Student: The target is a phage protein with this sequence: MTDYKQRFIEEYKQLKDRVQKLQRTLDRHHAGTLGFTPDCPIELLSKQLLTMIDYKNILEERAEIEHIELAH

The starting binder is a nanobody, numbered sequentially along its chain: QVQLQESGGGLVQAGGSLRLSCAASGRITRIYQDGWYRQAPGKERELVATISRKGIPDYADSVRGRFTIARDNAKNTVYLQMNSLNPEDTAVYYCNAYLRDADLEFPEQYWGQGTQVTVSS

Structure prediction before any mutation:
């Protein structure tokens, strides 16, 4: 496996983890169970989450084209 | 407008199986992610499974190996096959989607109304 493909897989794994964490933060906010008040407006964090999901989708498409097997 | 409608919930014996469906209506121009969440009484809503635009699934540890998420793009329907059910799977199950409505400029998150799954001993 080439160095760039290893860095690609690491980026994808980190992005997937961050998507899950931001999604959980937003879910807890909407449920009223978040233990702190975010400094950013919730609408901005929601836009960030959607952007990250779209980026993750692009990485999955690139992985197929560039023959990178994503860890699953 | 895009709406999500769950179906397939009900009462089932422990060890049994159910298949949930989530039909999306409206003029959808792009799907970003579909998912299933559940909420048991007195607990937080928790993620069960997601499926990416390309069809890559991801599962919560508590259901991995027992549940399978799948999407039928022709029907705009997402399925959750639940096998080896136990009483701890009892919850209201909600479908969720990030997608773009043709009538809106930006993609949004959508939720269904929920379907009850009850697993008895």
């Amino acid at each position: 496996m080439t160095d760039y493909k290893q860095r690609f897989i690491e980026e994808y794994k980190q992005l997937k983890d961050r998507v899950q964490k931001l999604q959980r933060t937003l879910d807890r906010h909407h449920a009223g169970t978040l233990g702190f008040t975010p400094d950013c407006p919730i609408e901005l964090l929601s836009k960030q989450l959607l952007t990250m999901i779209d980026y993750k989708n692009i990485l999955e498409e690139r992985a197929e084209i560039e023959h990178i097997e994503l860890a699953h | 407008q895009v709406q999500l409608q769950e179906s397939g919930g009900g009462l089932v014996q422990a060890g049994g199986s159910l298949r949930l469906s989530c039909a999306a209506s409206g003029r959808i121009t792009r799907i970003y992610q579909d998912g299933w969440y559940r909420q048991a009484p007195g607990k937080e809503r928790e993620l069960v499974a997601t499926i990416s635009r390309k069809g890559i699934p991801d599962y919560a540890d508590s259901v991995r190996g027992r549940f399978t998420i799948a999407r039928d793009n022709a029907k705009n329907t997402v399925y959750l096959q639940m096998n080896s059910l136990n009483p701890e799977d009892t919850a209201v199950y909600y479908c969720n989607a990030y997608l773009r409505d043709a009538d809106l400029e930006f993609p949004e998150q959508y939720w269904g109304q929920g379907t009850q799954v009850t697993v008895s001993s």

How does it sit on the target?

Tutor: Every structure and binding outcome here is computed, not measured. The binder lies against the target's helices. Its Tyr32, Gln33, Tyr98 and Pro107 cover a hydrophobic patch formed by target Leu49, Leu50 and Ile53. In CDR2, Ser52, Arg53, Lys54 and Ile56 face an acidic stretch of target Asp54, Glu60, Glu61 and Glu64. Binder Asp58 and Glu44 form salt bridges with target Lys16 and Arg28, respectively.

Student: Judge the mutant with tyrosine 98 to tryptophan: does binding drop?

Tutor: No, predicted binding climbs, and this becomes the current lead. The CDR3 tryptophan retains a hydrogen bond to target Gln23 and contact with Leu49, Leu50 and Ile53, while its other packing shifts from Gln23 to Ser46. The larger ring may cover the patch better. Binder Arg53 also gains a salt bridge to target Glu61, and binder Gln109 a hydrogen bond to target Gln23.

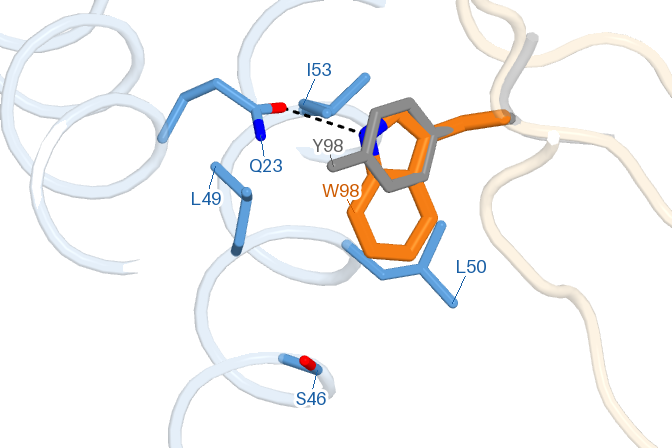
Tyrosine 98 (gray) to tryptophan (orange), with target Gln23, Ser46, Leu49, Leu50 and Ile53 in blue. The close-ups each come from a single predicted structure, whose polar contacts are dashed; the description keeps to bonds found in a majority of the models.

Student: Give me a call on isoleucine 56 to leucine with aspartate 58 to glutamate: keep, cut, or indifferent?

Tutor: Cut; predicted binding worsens sharply. Leu56 still rests against target Glu60, but Glu58 only touches target Lys16, where aspartate makes a salt bridge. Binder Lys54 also loses contact with target Glu60. The longer acid may misplace its charge, though the two mutations' effects cannot be separated.

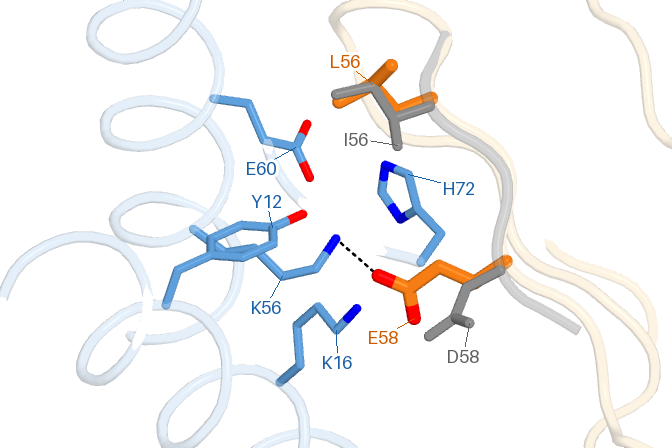
Isoleucine 56 to leucine and aspartate 58 to glutamate, with target Lys16 and Glu60.

Student: How would binding shift with tyrosine 32 to asparagine?

Tutor: It is predicted to weaken greatly. In CDR1, asparagine keeps the backbone hydrogen bond to target Asn57 and adds a hydrogen bond to Asp54, but the ring's packing against Leu50 and Asp54 disappears. Binder Arg53 also loses its bridge to target Glu61. A small polar group seems a poor substitute for that broad surface.

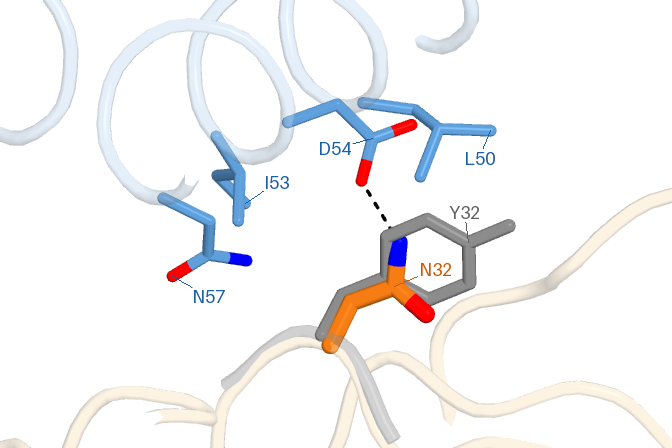
Tyrosine 32 to asparagine, with target Leu50, Asp54 and Asn57.

Student: Does arginine 53 to serine sacrifice binding strength?

Tutor: Yes, a great deal of predicted strength, and the mutant has no reliable placement on the target. Arginine bridges target Asp54 and Glu61 and lies against Asn57. Serine probably lacks both the reach and the charge for that job.

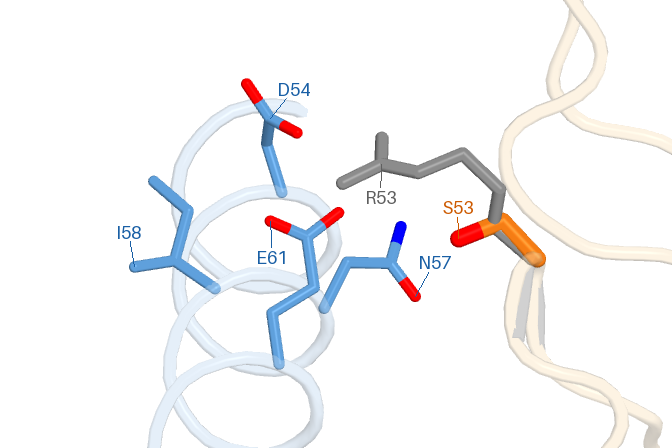
Arginine 53 to serine, overlaid on the current lead's pose, with target Asp54, Asn57 and Glu61.

Student: Say the binder takes on lysine 54 to isoleucine. Gain, loss, or no real change?

Tutor: A predicted gain, so Ile54 joins Trp98 in the current lead. Isoleucine still sits against target Glu60 and Glu61 but gives up the salt bridge to Glu64. Binder Tyr37 and Trp98 also lose contact with target Gln23 and Ser46, respectively. These losses do not explain the improvement; perhaps a compact hydrocarbon fits the glutamates' carbon stems better.

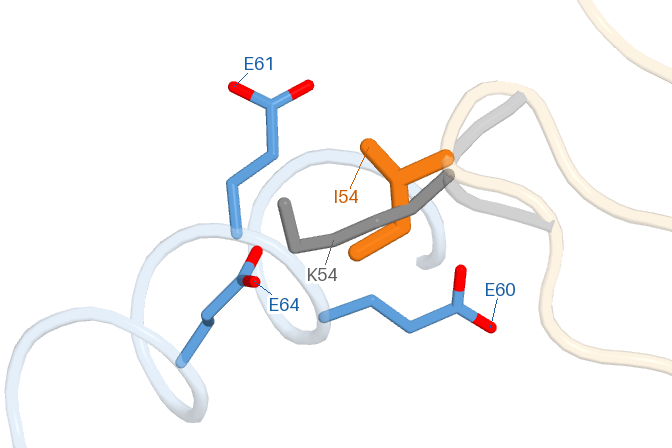
Lysine 54 to isoleucine, with target Glu60, Glu61 and Glu64.

Student: Judge isoleucine 56 to valine: does binding drop?

Tutor: No, predicted binding holds about steady, and the current lead keeps Ile56. Valine also leans on target Glu60, and binder Asp58 picks up a hydrogen bond to target Gln20. Isoleucine's extra carbon appears to matter little.

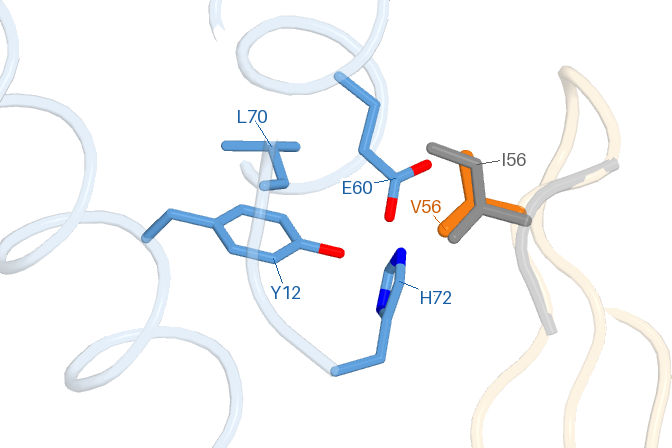
Isoleucine 56 to valine, with target Tyr12, Glu60 and His72.

Student: Keep, cut, or indifferent on glutamine 33 to phenylalanine?

Tutor: Cut; modelled binding is far worse. This CDR1 glutamine fits against target Ile53, whereas phenylalanine only grazes it. Although that neighbour is hydrophobic, the rigid ring may be the wrong shape to meet it.

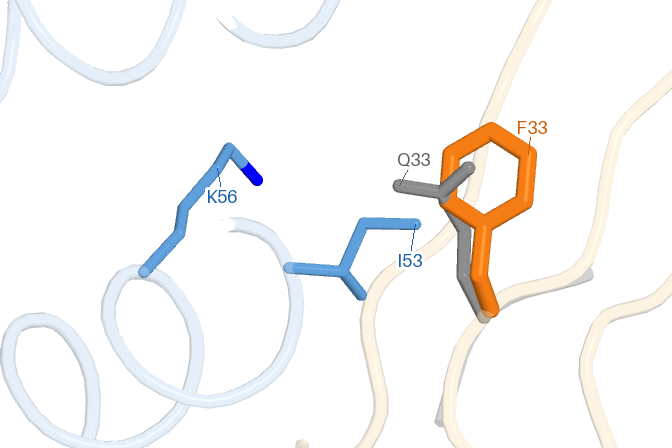
Glutamine 33 to phenylalanine, with target Ile53 and Lys56.

Student: How would binding shift with isoleucine 54 to glycine?

Tutor: It is expected to weaken. Without a side chain, the position loses its hold on target Glu60 and Glu61. At target Gln20, binder Asp58 gains a hydrogen bond while binder Leu47 loses contact. This suggests that isoleucine contributes useful packing of its own.

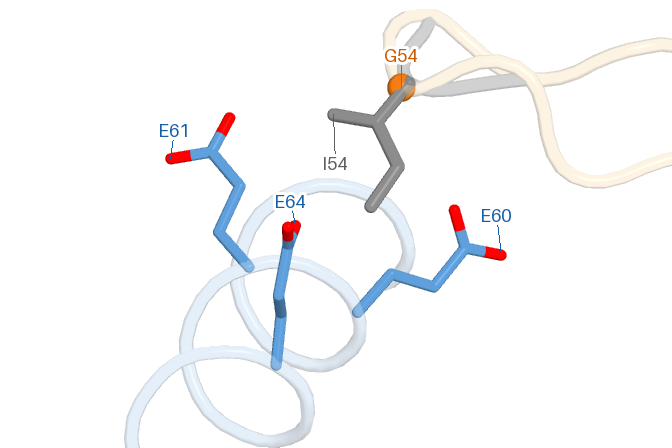
Isoleucine 54 to glycine, with target Glu60, Glu61 and Glu64.

Student: Does isoleucine 54 to leucine sacrifice strength?

Tutor: No, predicted strength is roughly preserved, and Ile54 stays. Leucine covers the same target residues, Glu60 and Glu61, so size and aliphatic character seem to count for more than the branching point.

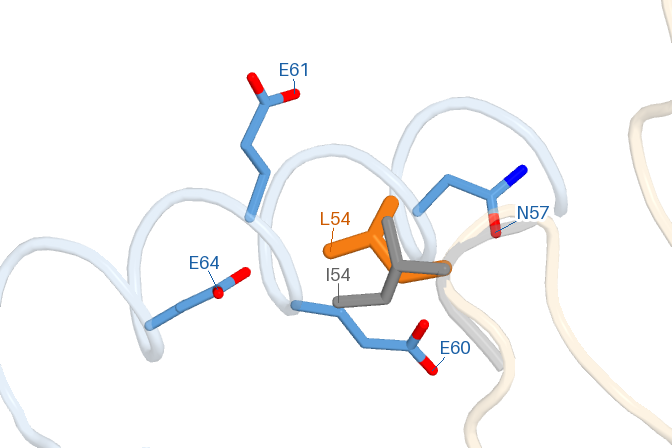
Isoleucine 54 to leucine, with target Glu60 and Glu61.

Student: Say we change serine 52 to tyrosine. Gain, loss, or no real change?

Tutor: A large predicted loss, with no dependable bound arrangement. Serine makes a hydrogen bond to target Glu60. Tyrosine also has a hydroxyl, but carries it on a bulky ring that probably cannot fit here.

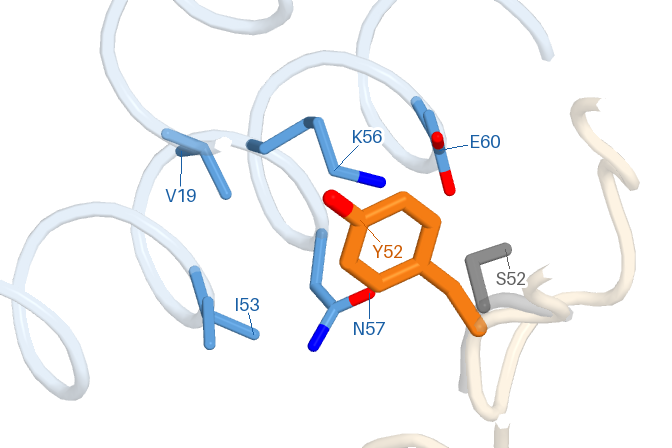
Serine 52 to tyrosine, overlaid on the current lead's pose, with target Lys56, Asn57 and Glu60.

Student: Judge serine 52 to aspartate: does binding drop?

Tutor: Yes, predicted binding drops steeply, and the binder's placement is again uncertain. Aspartate is much smaller than tyrosine, but it would replace a hydrogen bond donor with a negative charge beside target Glu60, which likely repels it.

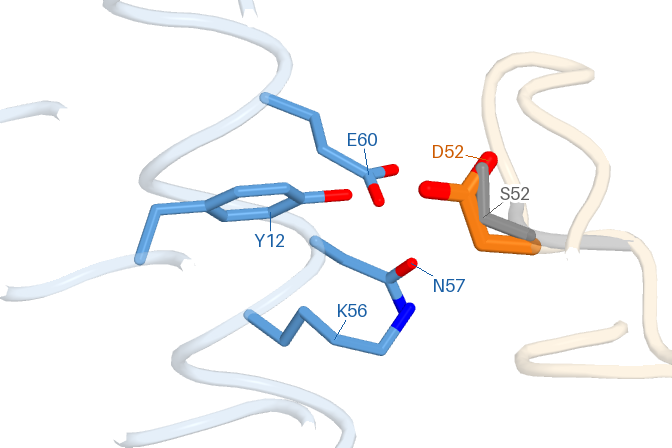
Serine 52 to aspartate, overlaid on the current lead's pose, with target Lys56, Asn57 and Glu60.

Student: Your call on isoleucine 54 to phenylalanine: keep, cut, or indifferent?

Tutor: Cut; computed binding worsens. The ring contacts target Asn57 and Glu61 instead of Glu60 and Glu61. Binder Asp58 gains a hydrogen bond to target Gln20, but binder Arg53 loses both salt bridges and its backbone hydrogen bond to target Asn57. The extra bulk seems to dislodge its neighbour.

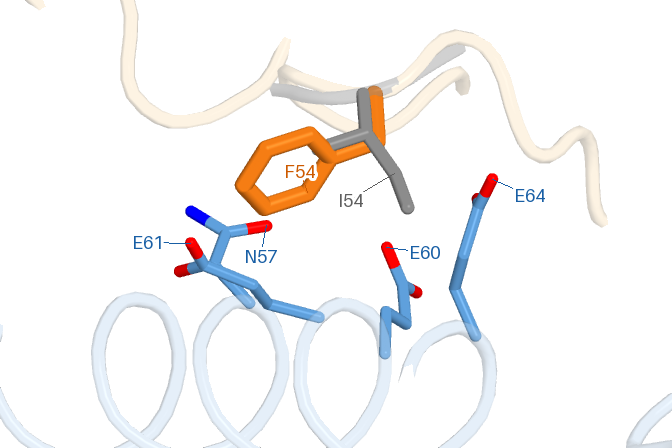
Isoleucine 54 to phenylalanine, with target Asn57, Glu60 and Glu61.

Student: How would binding shift with serine 52 to arginine plus aspartate 58 to tyrosine?

Tutor: It is predicted to weaken severely, with no trustworthy complex. The pair removes the hydroxyl that bonds to target Glu60 and the acid that pairs with target Lys16. Arginine may be too large despite its complementary charge, but either mutation could be responsible.

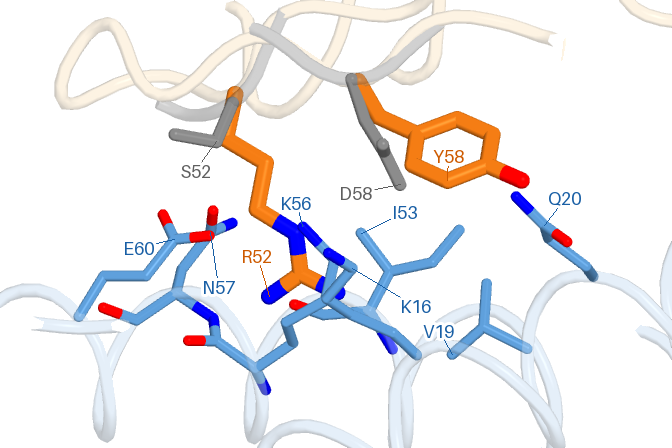
Serine 52 to arginine and aspartate 58 to tyrosine, overlaid on the current lead's pose, with target Lys16 and Glu60.

Student: With Ile54 now in the binder, does arginine 53 to serine sacrifice strength?

Tutor: Yes, predicted strength again falls heavily. This time serine is placed, making a hydrogen bond to target Asn57, but the bridges to Asp54 and Glu61 and the packing against Asn57 are gone. Arginine appears important with either neighbour.

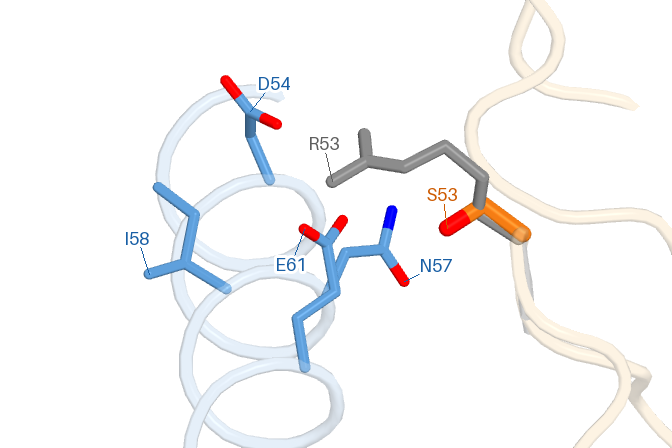
Arginine 53 to serine, with target Asp54, Asn57 and Glu61.

Student: Say we change aspartate 58 to histidine. Gain, loss, or no real change?

Tutor: A large predicted loss, leaving no clear binding position. Histidine is bulkier and has no negative charge, so it probably cannot replace aspartate as the partner of target Lys16.

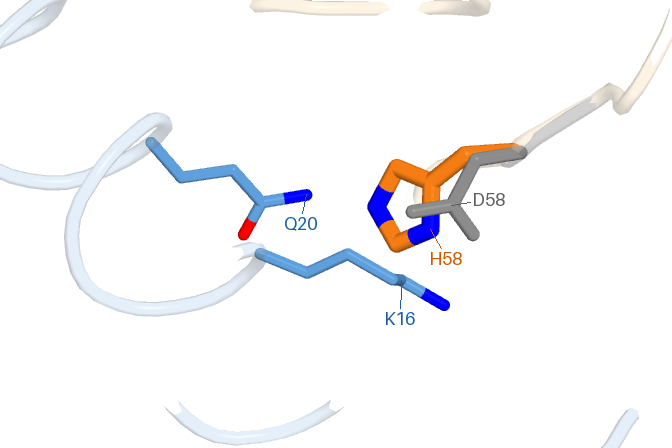
Aspartate 58 to histidine, overlaid on the current lead's pose, with target Lys16 and Gln20.

Student: Judge proline 107 to aspartate with glutamate 108 to glycine: does binding drop?

Tutor: No, predicted binding climbs, and both CDR3 mutations enter the current lead. Asp107 only brushes target Leu50, where proline rests against it, and position 108 has no lasting target contact before or after. Binder Tyr37 regains contact with target Gln23. The contacts do not clearly explain the gain; the loop may settle differently, and neither mutation can take the credit alone.

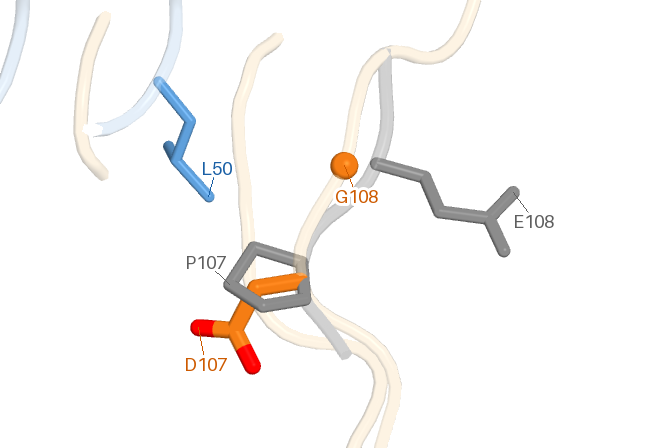
Proline 107 to aspartate and glutamate 108 to glycine, with target Leu50.

Student: Which design is best overall?

Tutor: The one carrying Ile54, Trp98, Asp107 and Gly108. It is predicted to bind far better than the start, with a confidently modelled interface. Its sequence is: QVQLQESGGGLVQAGGSLRLSCAASGRITRIYQDGWYRQAPGKERELVATISRIGIPDYADSVRGRFTIARDNAKNTVYLQMNSLNPEDTAVYYCNAWLRDADLEFDGQYWGQGTQVTVSS

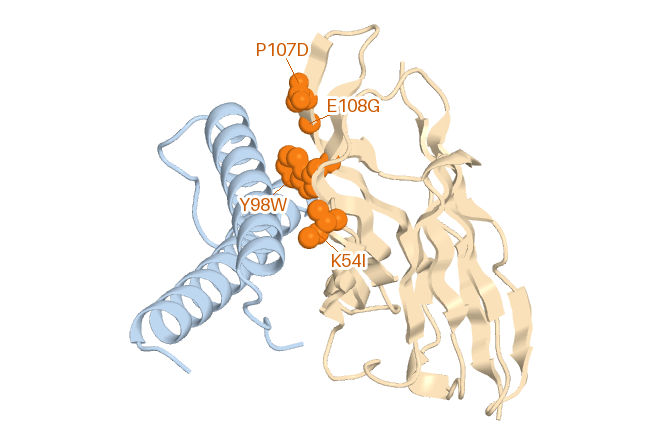
The final complex, with the target pale blue, the binder pale orange and the side chains that differ from the start as orange spheres.

Student: What does this target want from a binder?

Tutor: On the hydrophobic patch, the predictions favor binder Trp98 and Tyr32, with Gln33 against target Ile53. In CDR2 they favor a small hydrogen bond donor, Ser52, for target Glu60; a long cation, Arg53, for target Asp54 and Glu61; and a short acid, Asp58, for target Lys16. Binder position 54 suits isoleucine or leucine, and 56 accepts isoleucine or valine. Binder Asp107 and Gly108 are supported only as a pair.

The predictions argue against asparagine at binder position 32, phenylalanine at 33, bulk or negative charge at 52, serine at 53, glycine or a large ring at 54, and replacing the aspartate at 58.